Target, a universal stress protein from Terrilactibacillus: MYNILVPVDGSEPSKRAINEALKLTKGREDQYQITLLYVSTSPAYFPIYAEDTTQLVLNVHELERAQGNKLLKTLKDQLHAESDVKVNTKHLLGSPAKEICQFAEKEKVDMIIMGNRGMGAFGKMILGSVSNRVIQEVNVPVLIVK

Starting binder, an 87-residue minibinder: MTEVIFFFPNSQFNDGERARRALFLFLRAQGLSEEVAEKAWEKAKEFAKHPELEHAKWEHDLPDVKIEIQPDSDKGFVAVKVRRKDQ

Folding the sequences together gives this model.
């Protein structure tokens, strides 16, 4: 089974990455699986009163997890409307580039497909900070979709 | 117009199996023959193993697509670019 990791955030670039994964697997869906990975960041604010606010902080994390899981379910359902390829979803909390690289190593992902967030200062494909860091840190092939 | 860049870490060419499979998957999805994919693989492998070729470029120009392979020895990868024409 060939494992394709597709980091997503619901943006147009991440949708293009999903579409590229569909193109790559078309006609050979039984040889592949796609993992859609969403990485959310930690809340920027800590509560003032620790005892009562500990429960509040847990509730905020639960809401963020539910929202991320809803996004992943929506994308999975959209993908299954077009393909029989096996799709897994994963939601992690942390720094996107770090979590992507650690997940790819831990789960022995065979390749990563990522979208590009647009043109940089030079007018050519300029990697965003997340994709640039992923390319330099992982030991698997990385496909960037413009 | 769709442009895609595939980055292969140089370390992926040590045993080669994962990188070769990824490149063949990618190029075959572009409608390219196995012969073209084999040529591209051998060139990418050559670039990964020979840092003195840092200014080299390999091109394959087809009616529907253009493929370019270039090393980036300073950053430690080989880039395979595919641009679809007539889009």
């Amino acid at each position: 089974m060939y494992n394709i990791l597709v980091p997503v955030d619901g943006s147009e670039p991440s949708k293009r990455a999903i579409n590229e994964a569909l193109k790559l697997t078309k006609g050979r869906e039984d040889q592949y699986q796609i993992t859609l990975l969403y990485v959310s960041t930690s809340p920027a604010y800590f509560p003032i009163y620790a005892e009562d606010t500990t429960q509040l902080v847990l509730n905020v994390h639960e809401l963020e997890r539910a929202q991320g899981n809803k996004l992943l379910k929506t994308l999975k359902d959209q993908l299954h409307a077009e393909s029989d390829v096996k799709v897994n979803t994963k939601h992690l909390l942390g720094s996107p580039a770090k979590e992507i690289c650690q997940f790819a190593e831990k789960e022995k992902v065979d390749m990563i497909i990522m979208g590009n967030r647009g043109m940089g200062a030079f007018g050519k494909m300029i990697l965003g900070s997340v994709s640039n860091r992923v390319i330099q840190e992982v030991n698997v092939p990385v496909l960037i979709v413009k | 117009m769709t442009e895609v860049i595939f980055f292969f870490p140089n370390s992926q060419f040590n045993d080669g199996e994962r990188a070769r499979r990824a490149l063949f998957l990618f190029l075959r999805a572009q409608g390219l023959s196995e012969e073209v994919a084999e040529k591209a693989w051998e060139k990418a492998k050559e670039f990964a193993k020979h840092p003195e070729l840092e200014h080299a470029k390999w091109e394959h120009d087809l009616p529907d697509v253009k493929i370019e392979i270039q090393p980036d020895s300073d950053k430690g990868f080989v880039a395979v670019k595919v641009r679809r024409k007539d889009q």

All the structures here, and every effect on binding, are the output of a structure prediction model; none has been tested in a laboratory.

The site on the target is mostly greasy, with charge at its rim. Its strand residues V142 to K146 lie beside the binder's first strand, and the two backbones hydrogen-bond. Around them sit the target's M111, M125, I135 and P141. The binder's second helix covers another patch, formed by the target's Y2, L24 and Y32, with E20, K23 and R28 nearby. Each candidate below changes the running best, starting from the sequence above.

## Trial 1: E3W

On the binder's first strand, E3 shares a backbone hydrogen bond with the target's K146 and rests against its side chain. Can a large aromatic ring do better here?

Result: E3W is disfavored by the calculation, and the starting design remains the running best. The backbone bond is gone, and W3 makes only faint contact with the target's G123, M125 and K146. A likely reason is that tryptophan lacks the negative charge that suits a lysine neighbor.

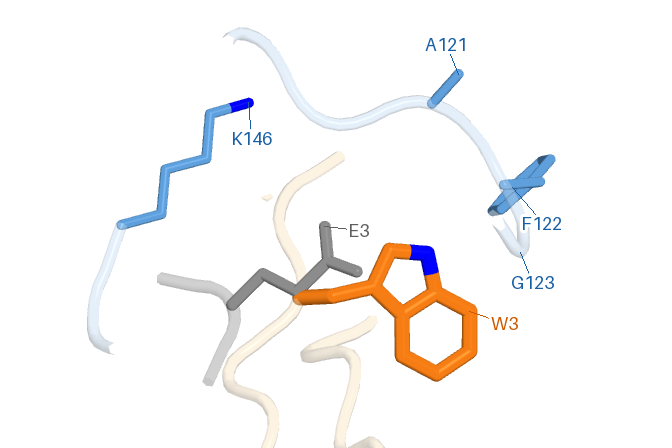
Close-up of E3W near the target's G123 and K146, with the old side chain in gray, the new one in orange and the target in blue. The close-ups each come from a single predicted structure, whose polar contacts are dashed; the text goes by what most predictions agree on, which may be fewer bonds.

## Trial 2: L25I

L25, on the binder's second helix, packs against the target's L24 and Y32. What happens if leucine becomes its isomer, isoleucine?

Result: The modelled interaction gets much stronger, and L25I is carried forward. I25 keeps both contacts and adds the target's Y2, while the binder's R28 gains a hydrogen bond to Y32. The side chain stays greasy and the same size, so its different branching probably fits this patch better.

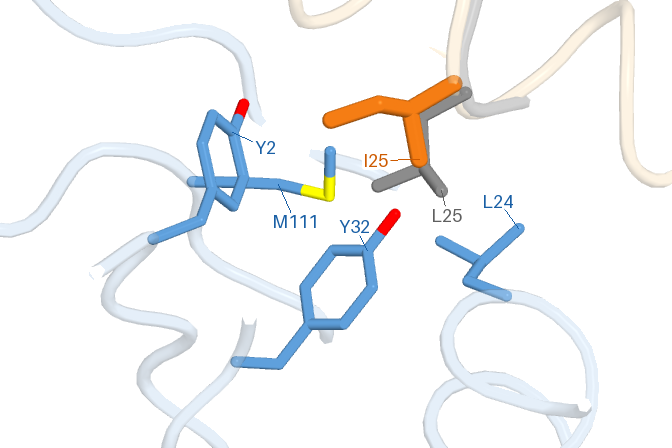
Close-up of L25I beside the target's Y2, L24 and Y32.

## Trial 3: F7K + R28E + A29T + F77T

F7 packs on the target's I135 and I144, and F77 also reaches I135. On the second helix, the binder's R28 bonds to L24's backbone and to Y32 despite sitting near the target's own R28, while A29 packs on L24. Can four more polar residues take over?

Result: Computed binding goes down sharply, so the running best stands. K7 loses I144, T77 hardly reaches I135, and T29 still packs on L24. E28 does form a salt bridge with the target's R28, but that doesn't rescue the set. Lost greasy contact is a plausible cause, though the swaps can't be separated.

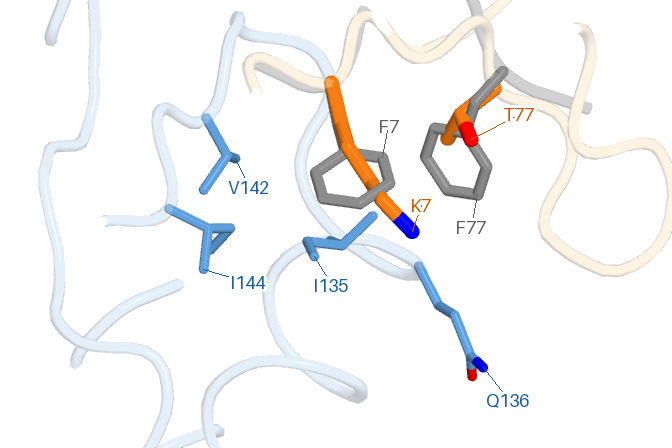
Close-up of F7K and F77T around the target's I135, V142 and I144.

## Trial 4: F8M

F8, on the first strand, lies against the target's P141. Does the position need an aromatic ring?

Result: F8M is computed to be favorable and becomes the new running best. Yet M8 has no steady contact with the target, and a few neighboring contacts disappear too. The contacts don't explain the gain.

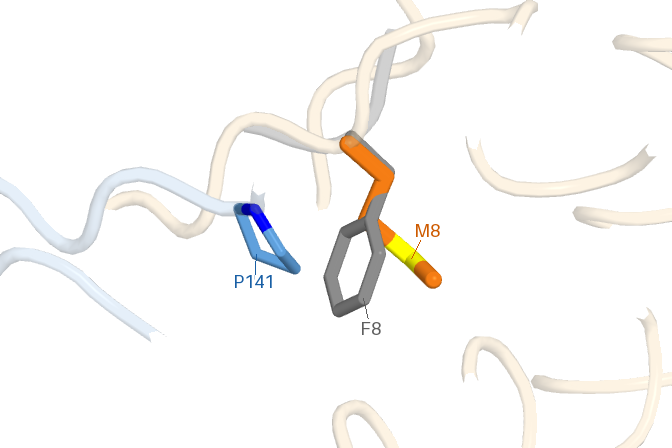
Close-up of F8M near the target's P141.

## Trial 5: I5V + P9L + R18N + R21L

I5 packs on the target's M125 and pairs with I144 through the backbone. P9 covers N139 and V140, R18 forms a salt bridge with D110 and bonds to V109's backbone, and R21 lies on Y2. Is there slack in these four places?

Result: The set is predicted to destabilize the complex by a wide margin, and it is dropped. V5 and L21 keep the old contacts, but L9 only grazes the target and N18 touches nothing steadily. Losing the charge pair with D110 may contribute; the set can't show how much.

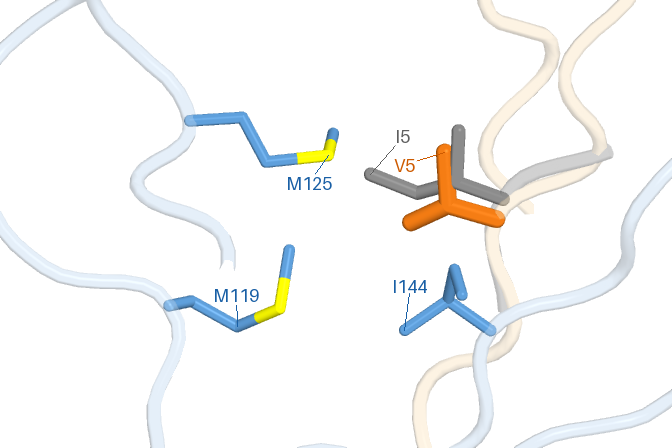
Close-up of I5V by the target's M125 and I144.

## Trial 6: K75F

K75 sits in a binder loop, only lightly touching the target's N132. Would a large aromatic residue find more to hold?

Result: The calculation sees practically no difference, and the running best is kept. F75 does pack on the target's Q136, but that neighbor is polar, which may be why the added contact brings so little.

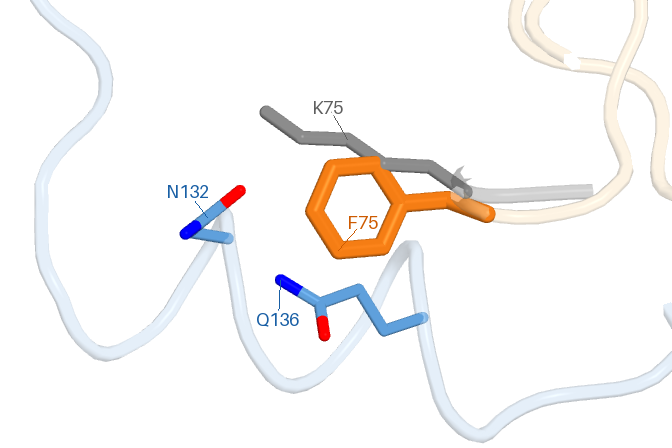
Close-up of K75F near the target's N132 and Q136.

## Trial 7: F77Y

F77, on the binder's fourth strand, packs on the target's I135. Does adding a hydroxyl group to the ring matter?

Result: Computed binding stays about level, so F77 remains. Y77 packs on I135 just as before, presumably because the aromatic ring is still there.

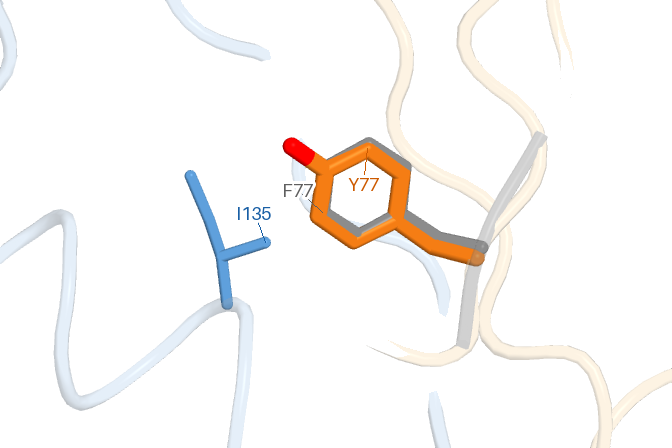
Close-up of F77Y against the target's I135.

## Trial 8: I5L

I5 returns alone, still packing on M125 and backbone-bonded to I144. Can leucine replace it?

Result: I5L is computed to be neutral, and it isn't adopted. L5 keeps both contacts, as might be expected from a greasy side chain of equal size. Nearby, E3's salt bridge with K146 drops out, without a visible penalty overall.

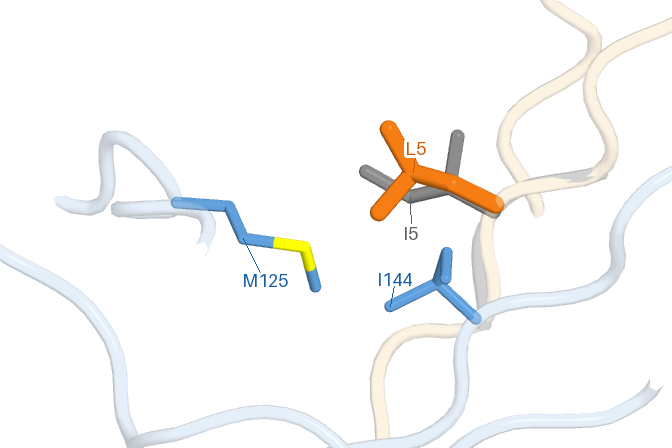
Close-up of I5L by the target's M125 and I144.

## Trial 9: I5W + F7R + P9V + R28A

This candidate changes three first-strand residues: I5 on M125, F7 on I135 and I144, and P9 on N139 and V140. It also removes the binder's R28, with its bonds to Y32 and L24's backbone. Can the strand absorb so much change?

Result: The modelled interaction gets far weaker, and the running best stays. W5 moves from M125 to K146, R7 loses I144, V9 shifts to I135, and A28 has no steady contact. A charged arginine is a poor match for greasy I144, which may be part of the problem.

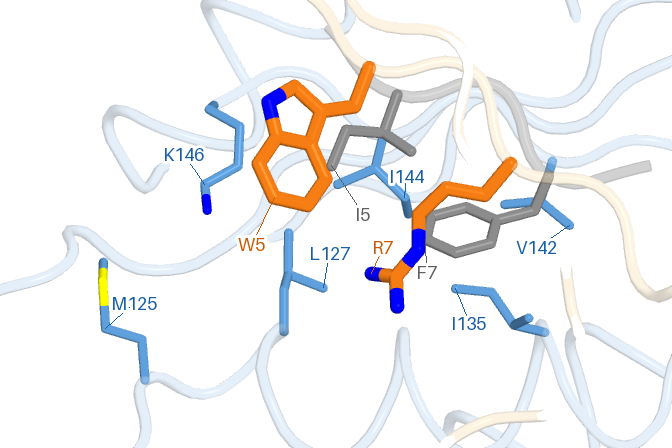
Close-up of I5W and F7R among the target's M125, I135, I144 and K146.

## Trial 10: F6H + P9Q + R18M + F77Y

F6 packs on the target's M111, P141 and L143, and P9 on N139 and V140. R18 holds D110 and V109's backbone, and F77 covers I135. What if all four change character?

Result: This combination is disfavored by the calculation and goes no further. H6 loses M111, and M18 trades its charge pair for packing on V140. Q9 gains hydrogen bonds to the backbones of I135, Q136 and V138, while Y77 still covers I135. Histidine's polarity may suit the greasy pocket less well, but the set doesn't isolate it.

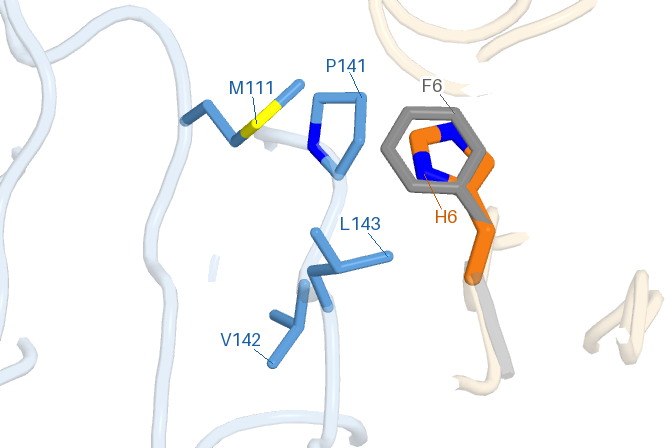
Close-up of F6H near the target's M111, P141 and L143.

## Trial 11: A29I

A29 is a small residue on the second helix, packed on the target's L24. Would a bulkier greasy side chain hold L24 better?

Result: I29 is predicted to destabilize the complex strongly, and A29 stays. The contact with L24 survives, but at the other end of the interface E3 loses its backbone bond and salt bridge with K146. The extra bulk probably shifts how the binder sits.

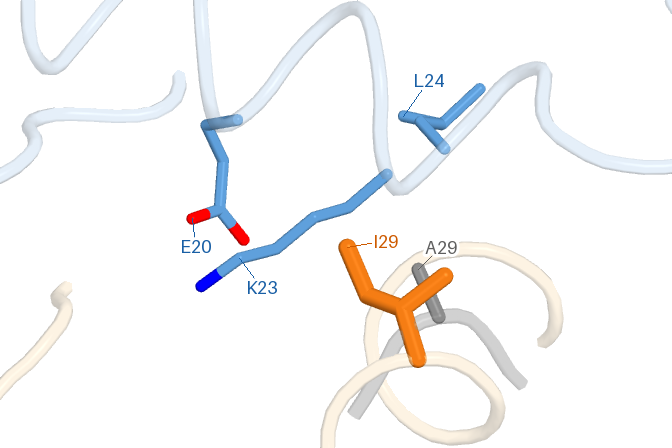
Close-up of A29I facing the target's E20, K23 and L24.

## Trial 12: E3Q + Q12E + Q30P + F77W

E3 now forms a salt bridge with K146 as well as its backbone bond. Q12 packs on P141, Q30 hydrogen-bonds to E20, and F77 lies on I135. Can all four be replaced?

Result: Computed binding falls steeply, and the candidate is rejected. Q3 keeps its backbone bond but, being uncharged, can't form the salt bridge. E12 moves to N139, P30 loses E20, and W77 still packs on I135. Any of these losses could matter.

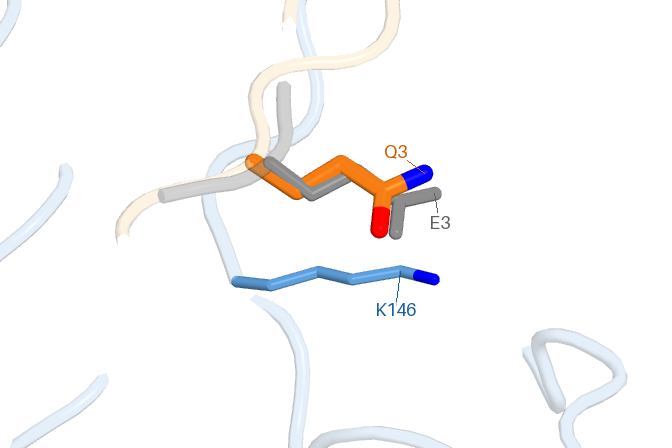
Close-up of E3Q beside the target's K146.

## Trial 13: R18P

R18, on the second helix, pairs with the target's D110 and bonds to V109's backbone. What does proline do there?

Result: R18P is computed to be unfavorable, so arginine remains. P18 has no steady contact with the target. Proline carries no charge to pair with D110, which fits the loss.

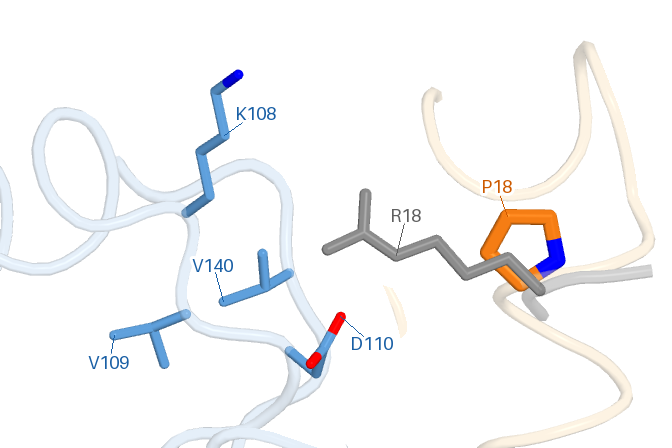
Close-up of R18P near the target's V109 and D110.

## Trial 14: I5T + F6L + A29G + K81R

I5 packs on M125, F6 on M111, P141 and L143, and A29 on L24, while K81 touches nothing steadily. Three of these swaps trim side chains at the interface. Does the complex tolerate that?

Result: The set is favored by the calculation and becomes the new running best. T5 keeps only its backbone bond to I144, L6 keeps only L143, G29 barely meets K23 and L24, and R81 remains without contact. V4 now packs on E20 and L143. Less crowding is one possible reason, but no single swap can claim the gain.

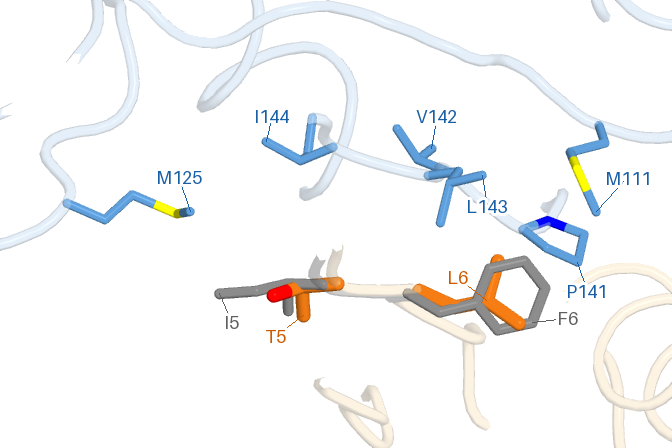
Close-up of I5T and F6L among the target's M111, M125, L143 and I144.

## Trial 15: K39E

K39, on the binder's third helix, has no steady contact with the target. Does reversing its charge matter?

Result: The prediction hardly moves, and K39 is kept. E39 doesn't reach the target either, which fits the flat outcome.

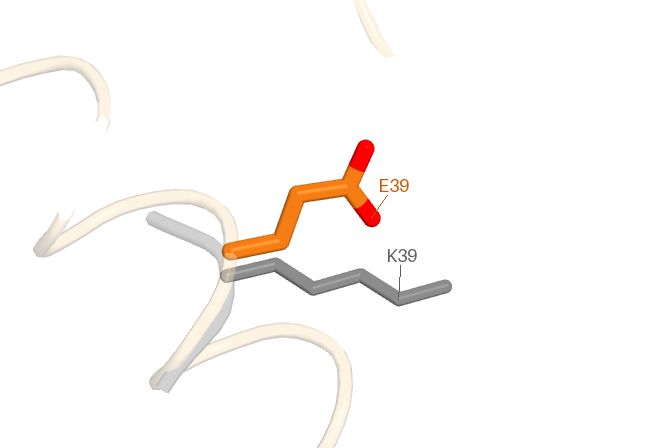
Close-up of K39E, with no target residue near enough to be drawn.

## Trial 16: M1N + I25M + F26Y + K75Y

M1 brushes K146, I25 packs on Y2, L24 and Y32, F26 covers L143, and K75 grazes Q136. Can these four change together?

Result: The modelled interaction gets weaker, and the running best holds. M25 and Y26 keep their predecessors' contacts, Y75 packs on Q136, and N1 loses its touch. Elsewhere, R28 loses Y32 and Q30 loses E20. Those lost polar bonds may count, though the cause can't be pinned to one swap.

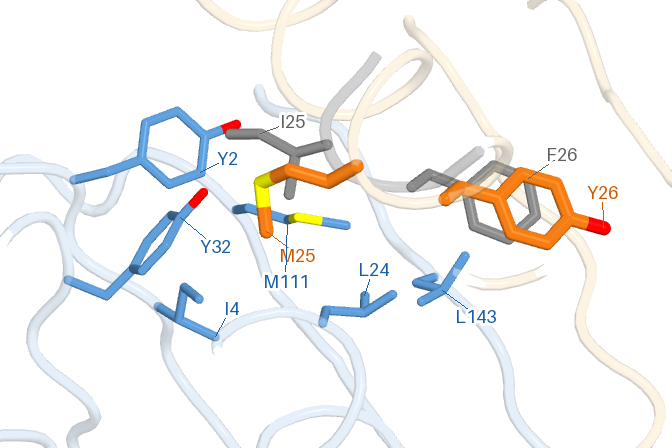
Close-up of I25M and F26Y near the target's Y2, L24, Y32 and L143.

## Trial 17: V4Y + A22V + F26W + R28N

V4 packs on the target's E20, L143 and V145, A22 on P141, and F26 on L143. R28 bonds to Y32 and L24's backbone. Is there room for larger residues at the first three, and a shorter one at the last?

Result: The candidate is strongly disfavored by the calculation and isn't carried forward. Y4 gains a hydrogen bond to E20 but loses L143, V22 shifts to Y2 and M111, and W26 stays on L143. N28 reaches nothing steadily, perhaps because it is shorter and uncharged.

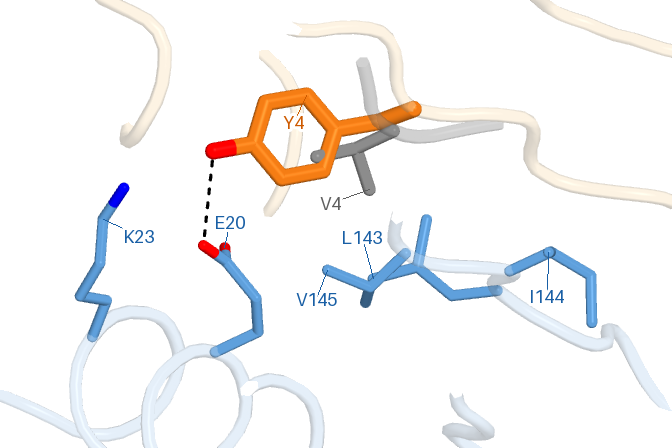
Close-up of V4Y by the target's E20, L143 and V145.

## The final design

The overall best is the candidate from trial 14, which carries L25I, F8M, I5T, F6L, A29G and K81R. It is predicted to bind far better than the starting design.

Final binder: MTEVTLFMPNSQFNDGERARRALFIFLRGQGLSEEVAEKAWEKAKEFAKHPELEHAKWEHDLPDVKIEIQPDSDKGFVAVRVRRKDQ

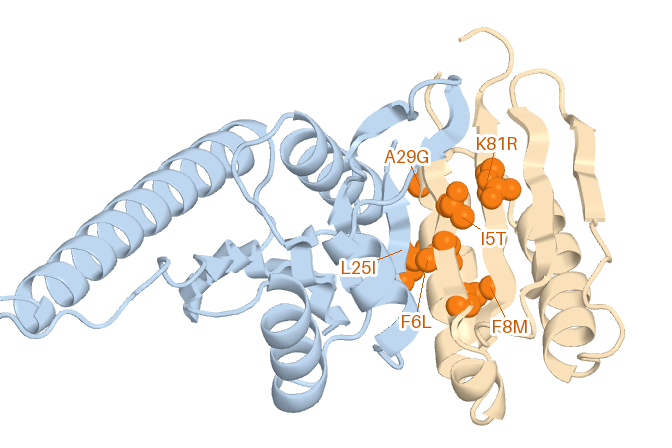
The whole final complex, with the target in pale blue, the binder in pale orange and the changed side chains as orange spheres.

## What this target wants from a binder

The predictions favor a first strand that pairs with the target's V142 to K146. Position 3 appears to want an acid facing K146: tryptophan alone is unfavorable, and glutamine sits in a losing set. Position 7 is best left as phenylalanine over I135 and I144, since lysine and arginine appear only in strongly losing sets. Position 5 is more forgiving, with leucine neutral and threonine part of a winning set. Leucine at 6 also belongs to that set, and methionine at 8 helps by itself, for reasons the contacts don't show.

On the second helix, isoleucine at 25 is the clearest gain, set against Y2, L24 and Y32. Position 29 should stay small: isoleucine there is strongly unfavorable, while glycine is in the winning set. Arginine looks worth keeping at 18, where proline alone hurts, and probably at 28, where every replacement sits in a losing set. At 77, an aromatic ring over I135 seems enough, as tyrosine matches phenylalanine.

The things to avoid, then, are charge against the greasy center, bulk where the helix meets L24, and the loss of polar partners at the rim. Proline at 9 also seems best kept, though its replacements were only ever tried in company.